# Reshaping a minibinder against a DUF2267 protein

The starting design is a 71-residue minibinder with three helices. It rests mainly its second and third helices against its target, a DUF2267 domain-containing protein from a Hyphomicrobiales bacterium.

Target sequence: MQDLVISIAAKMGIDEALAEKAVSIVLSLVQSQGDDGLVGQLFEKMPGADALATAGTTAIENGDGGGGLMGKLGGMLGGGAGDIMAAVAQLKSDGLDPSQIKEVGGEVLGFAKEKGGADLVDQITSSIPGLEKFL

Starting binder: HYSPEERKRRAKLERQSDEFIDGLEKGEMTEKEVLERFLEIFDLVAENTELNDLFDEFLDRIAAFVKRALQ

Predicted complex (target, then binder):
């Protein structure tokens, strides 16, 4: 996982700490929105992804970007839209604009395809509304 | 200030933001519609970085709505 974080930081010209947080938050979405079994298979191919996803969930819940409030909106709506909004809100609060958020998402999914194979990642992403925009 | 094209895009985002918040307040949107509208706004801002300030305002308005709804 650190190779991906370092690559993103270098490519986007951002701190490695910020890149790691962004990767963590994107992985948090994959874990929360994706099928548990398929995500489990993917994370077996990406050692450390589970820990980063957990850290991303914590970052959203403890952050001052309103991500926790967006998650509560999701509970009110009865779906995952609040989780996606929460991730975007937290990333924006951390200093990433929407174009940079899309870039991180694309890099994470590209890395996931490289490690877990396109078929597995496509099955996961096809079940997550709007995720194709990160590609 | 802003060019004519930038003013049009800013007005579009302001209208979309107003409609989104109004829809939340009235409870008139499905979860799918909420996500679709949010991602339309997100994409517009991703393609037009001069809109980032309005996107920040949009996110603040959503947070304010949620705070009120939880009281």
């Amino acid at each position: 996982m650190q190779d991906l974080v370092i690559s993103i930081a270098a490519k986007m010209g951002i701190d490695e700490a910020l890149a790691e947080k962004a990767v963590s938050i994107v992985l948090s979405l994959v874990q929360s929105q994706g099928d548990d079994g398929l995500v489990g298979q993917l994370f077996e191919k990406m050692p450390g992804a589970d820990a980063l996803a957990t850290a991303g969930t914590t970052a959203i819940e403890n952050g001052d970007g309103g991500g926790g409030l967006m998650g509560k909106l999701g509970g009110m709506l009865g779906g995952g839209a609040g989780d996606i909004m929460a991730a975007v809100a937290q990333l924006k609060s951390d200093g990433l604009d929407p174009s940079q958020i899309k870039e991180v998402g694309g890099e994470v999914l590209g890395f996931a395809k490289e490690k877990g194979g396109a078929d597995l990642v496509d099955q996961i992403t096809s079940s997550i509304p709007g995720l194709e925009k990160f590609l | 200030h802003y060019s004519p094209e930038e003013r049009k895009r800013r007005a579009k985002l302001e209208r979309q933001s107003d409609e989104f918040i109004d829809g939340l307040e009235k409870g008139e949107m499905t979860e799918k519609e909420v996500l679709e509208r949010f991602l339309e706004i997100f994409d517009l801002v991703a393609e037009n970085t001069e809109l980032n300030d309005l996107f920040d305002e949009f996110l603040d308005r959503i947070a304010a709505f949620v705070k009120r709804a939880l009281q």

The binder's Phe38, Phe42 and Phe55 gather around target Val88, while its Asp43 and Asp56 pair with target lysines. All structures and binding outcomes here are computed predictions, with no assay behind them. Each step mutates the baseline, meaning the best binder so far.

## 1. p.Leu24Asp + p.Asp56Gly + p.Ala63Leu

Binder Asp56 forms a salt bridge with target Lys92, while Leu24 and Ala63 hardly reach the target. What happens when all three change?

Computed binding goes down sharply. Leu63 meets target Gly66 and Met70, but the bridge is gone. A flexible glycine and a charge in place of leucine may also destabilize the binder's helices.

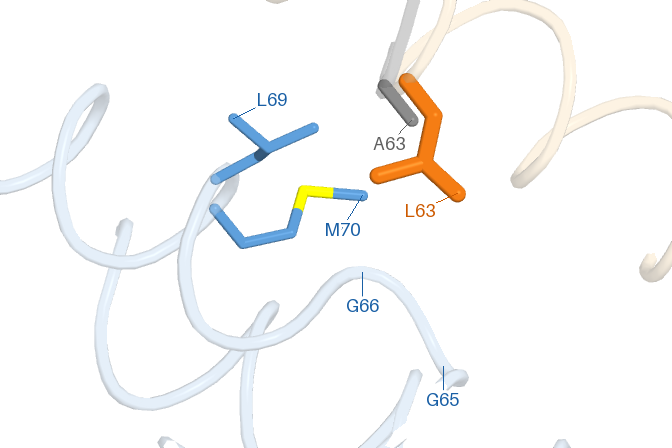
The p.Ala63Leu site, with the old side chain gray, the new one orange, and target Gly65, Gly66, Leu69 and Met70 blue. Here and below, any dashes link polar atoms that lie close in one sampled model; the text counts only contacts that most of the models share.

## 2. p.Thr49Pro + p.Lys67Arg

Binder Thr49 grazes target Ser99, and Lys67 leans on target Leu69. Does replacing them matter?

Predicted binding is about the same, so the baseline stays. Pro49 has no lasting contact, and Arg67 still meets target Leu69, probably because arginine offers a similar hydrocarbon stem.

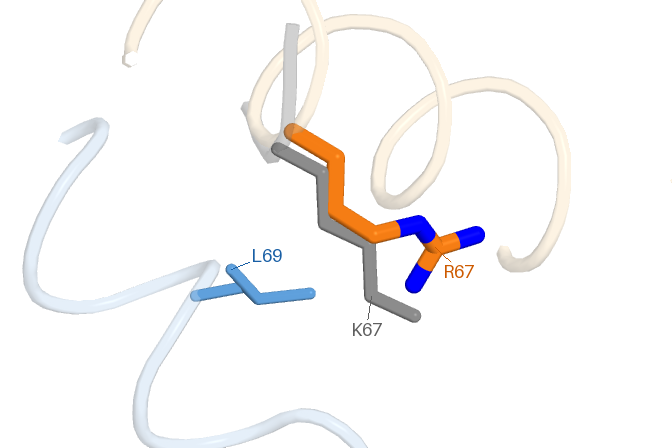
The p.Lys67Arg site beside target Leu69.

## 3. p.Phe38Pro + p.Leu70Val

Binder Phe38 covers target Met85 and Val88, and Leu70 touches target Lys72. How do smaller residues fare?

The pair is computed to be unfavorable. Val70 keeps its partner, but Pro38 misses target Val88, and binder Glu31 loses its hydrogen bonds to the target backbone. Proline may distort the second helix.

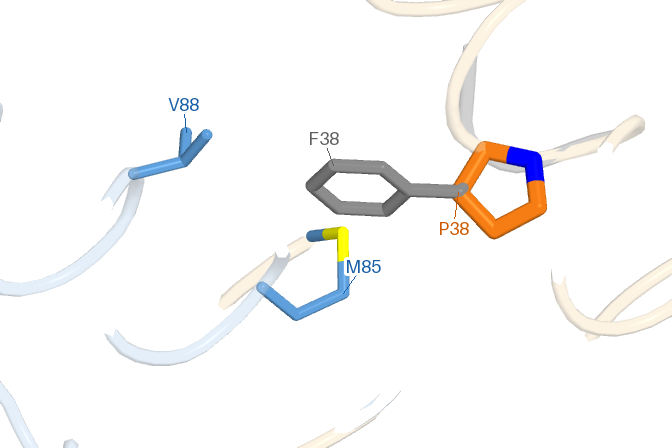
The p.Phe38Pro site with target Met85 and Val88.

## 4. p.Phe42Tyr + p.Asp56His

What comes of changing binder Phe42, nestled among target Val88, Pro98, Ile101 and Lys102, along with the aspartate that pairs with target Lys92?

Computed binding holds roughly level, and neither mutation is kept. Tyr42 retains those contacts and adds packing and a backbone hydrogen bond to target Phe134, while His56 loses the salt bridge. The effects may cancel, or both may be small.

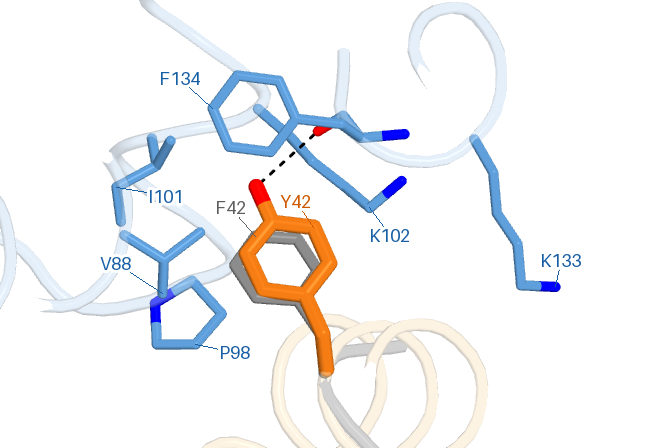
The p.Phe42Tyr site with target Val88, Pro98 and Phe134.

## 5. p.Val34Met + p.Phe42Trp + p.Phe65Trp

Binder Val34 touches target Leu77, Phe42 occupies its pocket, and Phe65 skims target Leu73 and Met76. What does more bulk do?

Predicted binding is weaker. All three gain contacts, yet binder Glu31, Ile62 and Ala69 lose packing, which suggests that the larger groups displace other parts of the interface.

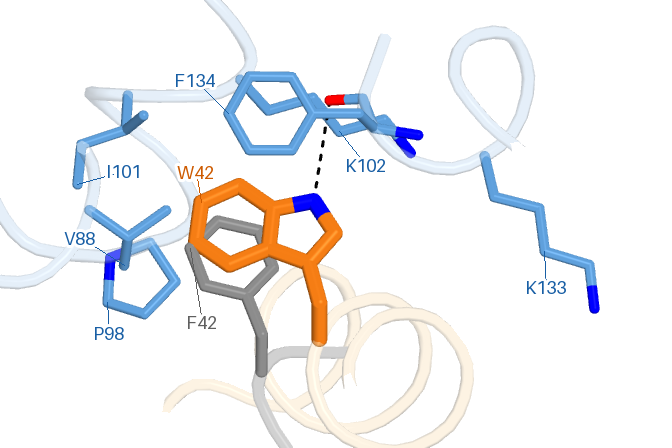
The p.Phe42Trp site with target Val88, Ile101 and Phe134.

## 6. p.Phe55Asn + p.Leu70Met

Binder Phe55 lies against target Val88, Lys92 and Pro98, and Leu70 against target Lys72. How does the interface respond to these swaps?

Computed binding goes down steeply. Met70 keeps its contact, but Asn55 offers only a hydrogen bond to target Lys92. Losing the ring's nonpolar packing is the likelier cause.

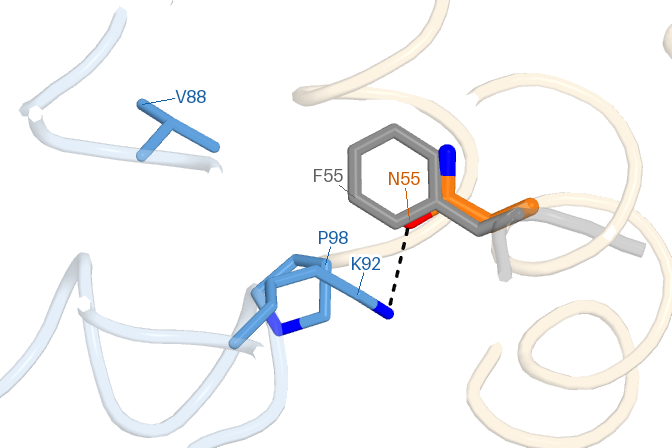
The p.Phe55Asn site with target Val88, Lys92 and Pro98.

## 7. p.Asp43Tyr + p.Ala69Phe

What if rings replace binder Asp43, which pairs with target Lys102 and Lys133, and Ala69, which touches target Met76?

Predicted binding is essentially unchanged, and the baseline stands. Phe69 stays on target Met76, while Tyr43 lies against target Lys102 and Phe134. New packing may offset the lost salt bridges.

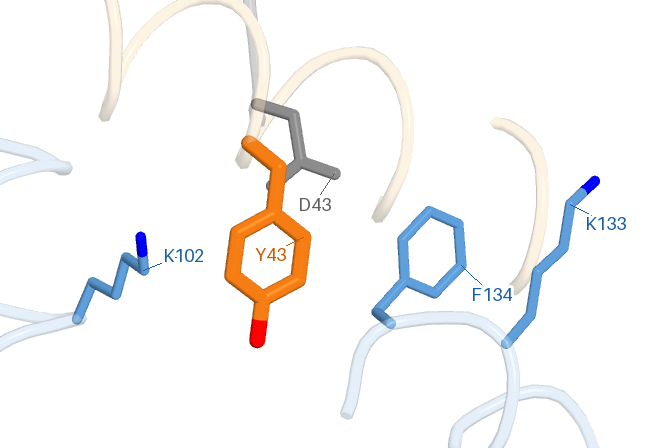
The p.Asp43Tyr site with target Lys102, Lys133 and Phe134.

## 8. p.Glu31Ser + p.Ala63Lys

Binder Glu31 hydrogen-bonds to the backbone of target Gly80 and Ala81, while Ala63 just brushes target Leu69 and Met70. What follows from shortening one and lengthening the other?

The pair is computed to be favorable and enters the baseline. Ser31 gives up those bonds, but Lys63 bonds to the backbone of target Gly65 and lies along target Gly66, Leu69 and Met70. Its reach may explain the gain, though neither mutation is tried alone.

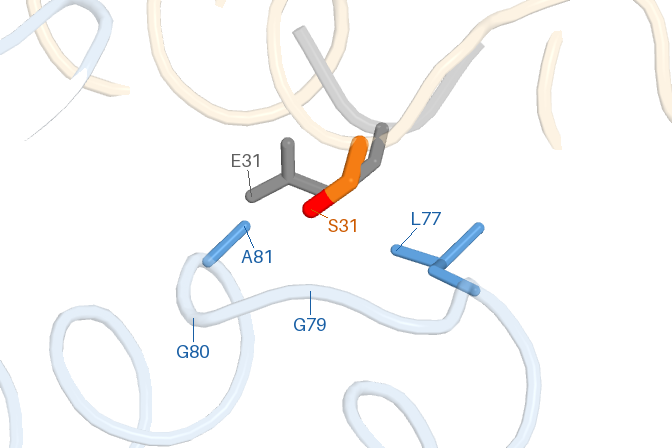
The p.Glu31Ser site with target Leu77, Gly79, Gly80 and Ala81.

## 9. p.Leu35Pro + p.Glu40Leu + p.Ile62Val

In this baseline, Leu35 touches target Ala81 and Ile84, Glu40 pairs with target Lys133, and Ile62 meets target Met70 and Met85. How do their replacements compare?

Computed binding goes down. These positions lose their hold on target Ile84, Lys133 and Met85, and proline may also strain the helix.

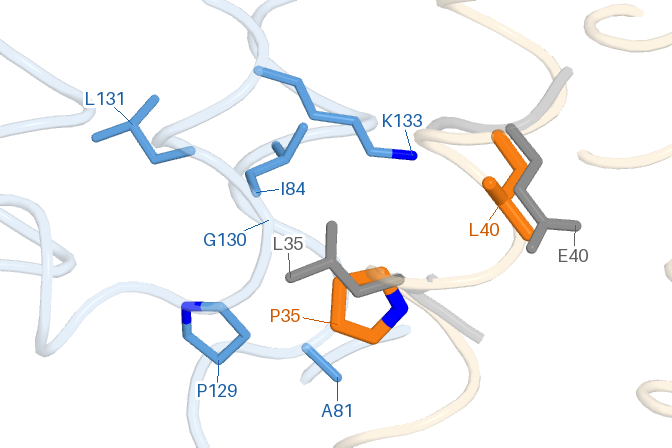
The p.Leu35Pro + p.Glu40Leu sites with target Ala81, Ile84 and Lys133.

## 10. p.Lys32Leu + p.Val66Ala + p.Lys67Ala

Binder Lys32 rests on target Pro129, Val66 on target Leu69 and Leu73, and Lys67 on target Leu69. What does shedding charge and bulk do?

Predicted binding is stronger, and all three mutations carry forward. Leu32 and Ala66 keep their partners, Ala67 nearly lets go, and binder Leu70 gains target Met76. Leucine may suit the nonpolar proline better, but the contacts offer no clear explanation.

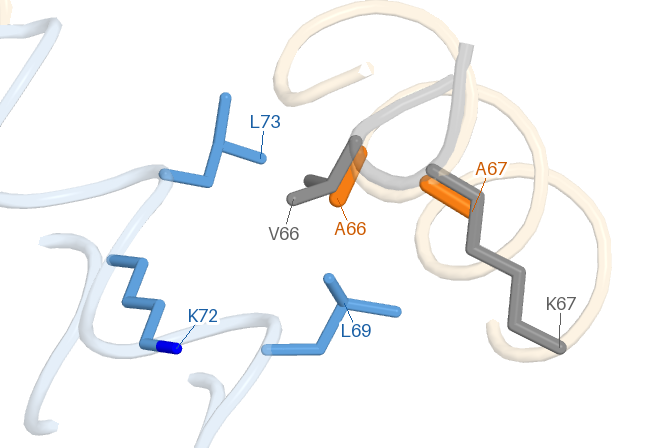
The p.Val66Ala + p.Lys67Ala sites with target Leu69, Lys72 and Leu73.

## 11. p.Val45Ile + p.Leu70Phe

What about enlarging binder Val45, on target Pro98, and Leu70, on target Leu69, Lys72 and Met76?

This is computed to be unfavorable. Ile45 gains no partner, Phe70 trades target Leu69 for Leu73, and binder Ala66 loses that same Leu73. The ring may crowd its neighbor.

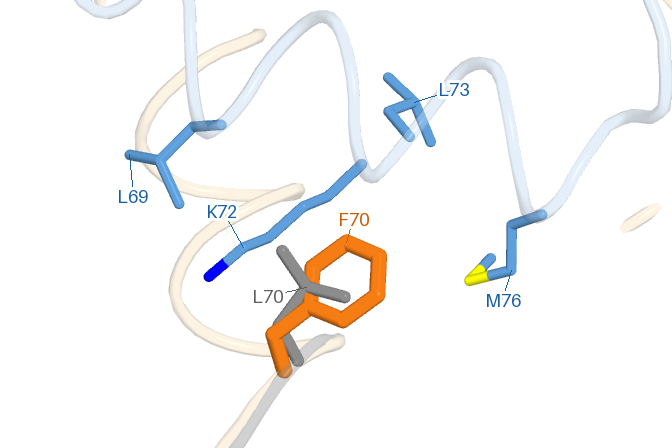
The p.Leu70Phe site with target Leu69, Lys72, Leu73 and Met76.

## 12. p.Phe42Val + p.Val45Ala

Binder Phe42 contacts target Val88, Pro98 and Ile101, sharing the proline with binder Val45. What happens when both are trimmed?

Predicted binding weakens. Ala45 still reaches target Pro98, but Val42 makes only faint contact, probably leaving the pocket underfilled.

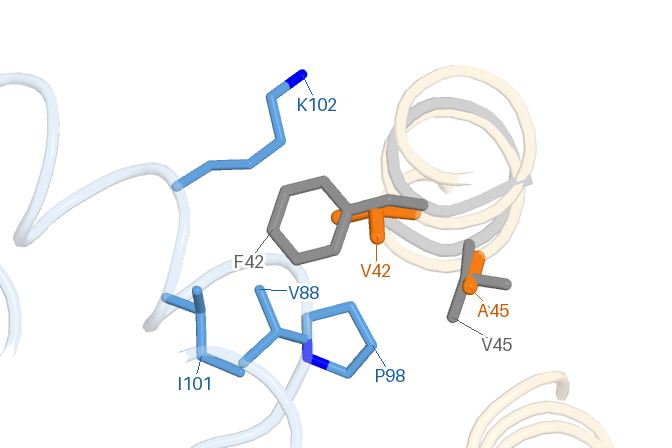
The p.Phe42Val + p.Val45Ala sites with target Val88, Pro98, Ile101 and Lys102.

## 13. p.Leu32Ile + p.Leu35Val + p.Asn52Ser

Binder Leu32 meets target Pro129, Leu35 meets target Ala81, Ile84 and Gly130, and Asn52 hydrogen-bonds to target Asp97. Do conservative swaps register?

Computed binding goes down. Ile32 and Val35 keep the same partners, while Ser52 bonds to target Lys92 instead. That switch could be responsible, as could the poorer fit of beta-branched residues in helices.

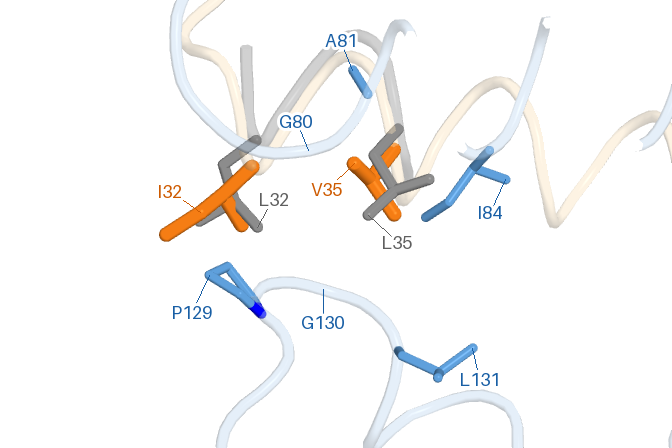
The p.Leu32Ile + p.Leu35Val sites with target Ala81, Ile84, Pro129 and Gly130.

## 14. p.Ser31Gly + p.Glu36Lys + p.Ala67Arg

Binder Ser31 now touches target Leu77, Glu36 pairs with target Lys133, and Ala67 grazes target Leu69. How does a more positive binder do?

Its predicted binding is weaker. Arg67 settles on target Leu69, but Gly31 makes little contact and the salt bridge at position 36 disappears. Lys36 may be repelled by target Lys133.

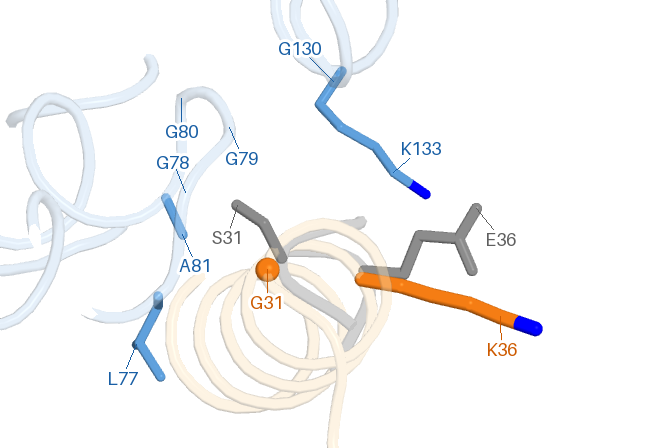
The p.Ser31Gly + p.Glu36Lys sites with target Leu77, Gly78 and Lys133.

## 15. p.Glu47Arg + p.Phe55Ala

Binder Glu47 scarcely reaches target Lys102, whereas Phe55 spans target Val88, Lys92 and Pro98. What does changing both bring?

Predicted binding is much weaker. Neither new residue holds a steady contact. Together with step 6, this points to the Phe55 ring as an anchor, although both steps include another mutation.

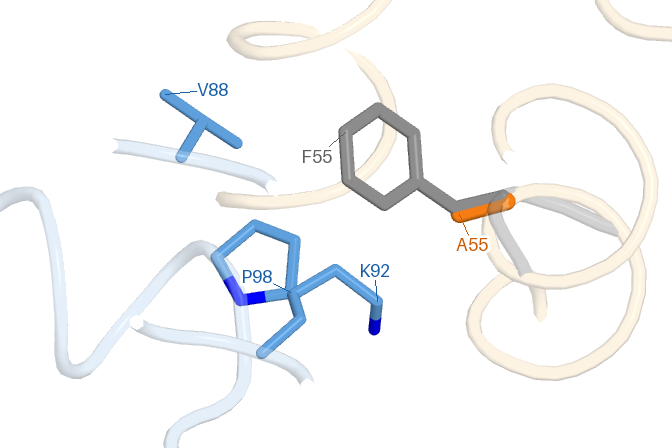
The p.Phe55Ala site with target Val88, Lys92 and Pro98.

## 16. p.Leu39Trp + p.Asp43Val + p.Ala46Leu

Binder Leu39 and Asp43 touch target Phe134, Asp43 also pairs with target Lys102, and Ala46 meets target Pro98. How does a bulkier, greasier face perform?

It is computed to be strongly unfavorable. Trp39 and Leu46 add contacts, but Val43 holds none, and binder Leu32, Leu35 and Glu40 lose packing. Overcrowding is a plausible cause.

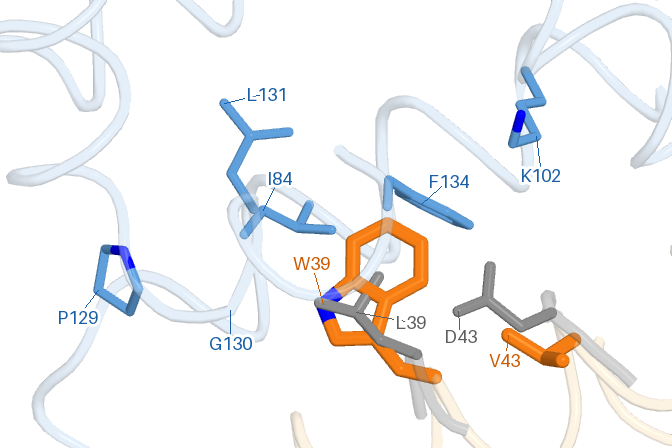
The p.Leu39Trp + p.Asp43Val sites with target Ile84, Lys102, Gly130 and Phe134.

## 17. p.Glu40Tyr + p.Asp43Pro

Binder Glu40 and Asp43 both touch target Phe134, with Asp43 also bridging to target Lys102. What if both acids go?

Computed binding goes down markedly. Tyr40 finds no stable partner, and Pro43 keeps only target Phe134. Proline, which lacks a backbone amide hydrogen, probably disrupts the helix.

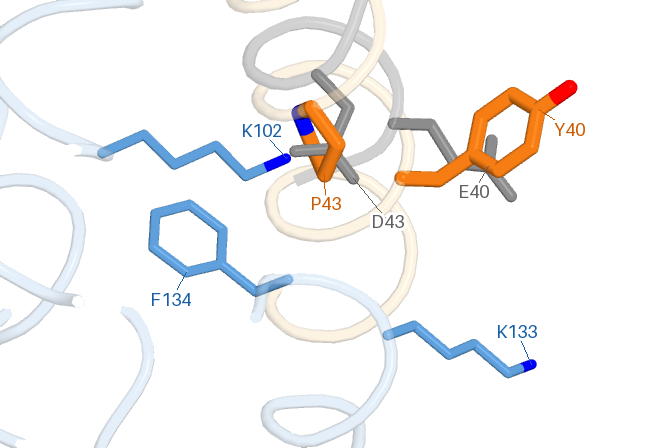
The p.Glu40Tyr + p.Asp43Pro sites with target Lys102, Lys133 and Phe134.

## 18. p.Asp43Phe + p.Leu59Ile

What results from changing binder Asp43, beside target Lys102 and Phe134, together with Leu59, which rests on target Lys92?

Computed binding goes up, and both mutations stay. Phe43 trades the salt bridge for packing against target Lys102 while keeping target Phe134, and Ile59 adds target Ala89. Better nonpolar fit at either site may be the reason, though the similar Tyr43 brings no net gain in step 7's pairing.

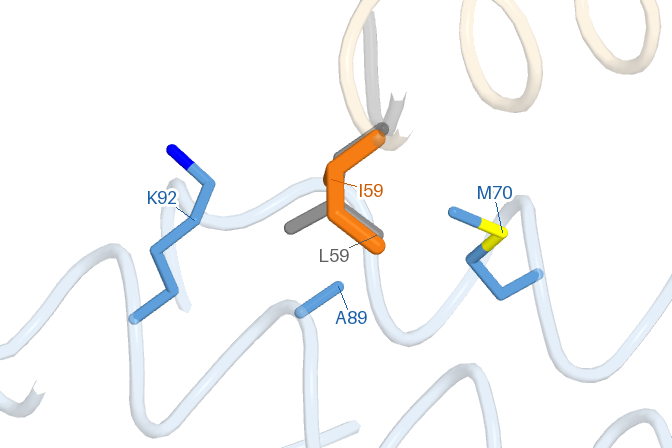
The p.Leu59Ile site with target Met70, Ala89 and Lys92.

## What this target wants

The best design comes from step 18 and carries p.Glu31Ser + p.Lys32Leu + p.Asp43Phe + p.Leu59Ile + p.Ala63Lys + p.Val66Ala + p.Lys67Ala. Its predicted binding is far stronger than the starting design's, and its interface is modelled with confidence.

Final binder: HYSPEERKRRAKLERQSDEFIDGLEKGEMTSLEVLERFLEIFFLVAENTELNDLFDEFIDRIKAFAARALQ

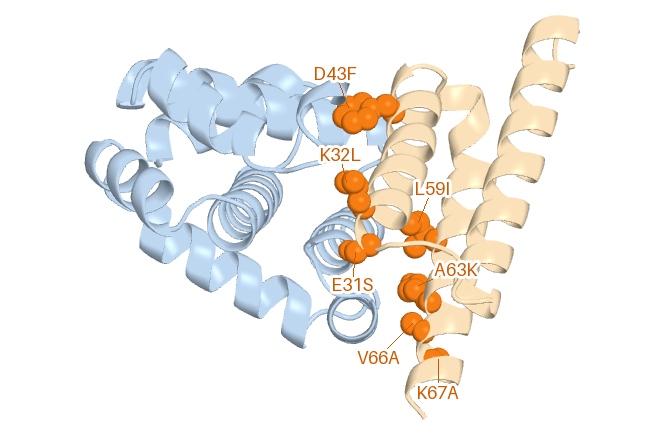
The final complex, with the target pale blue, the binder pale orange, and side chains that differ from the start as orange spheres.

The predictions favor an aromatic core of binder Phe38, Phe42 and Phe55 over target Met85, Val88 and Pro98, flanked by leucines at binder positions 32, 35 and 39. They also favor Phe43 together with Ile59, Ser31 with a Lys63 that reaches the target backbone, and alanines at 66 and 67 in combination with Leu32. At the rim, the best model keeps binder Glu36, Glu47 and Asp56 opposite target lysines, and binder Asn52 on target Asp97.

Because the mutations come in groups, single-position lessons remain inferences. Still, the predictions favor keeping the core rings, leaving proline out of the second helix, avoiding positive charge opposite target Lys133, and adding no bulk that pushes neighboring contacts away.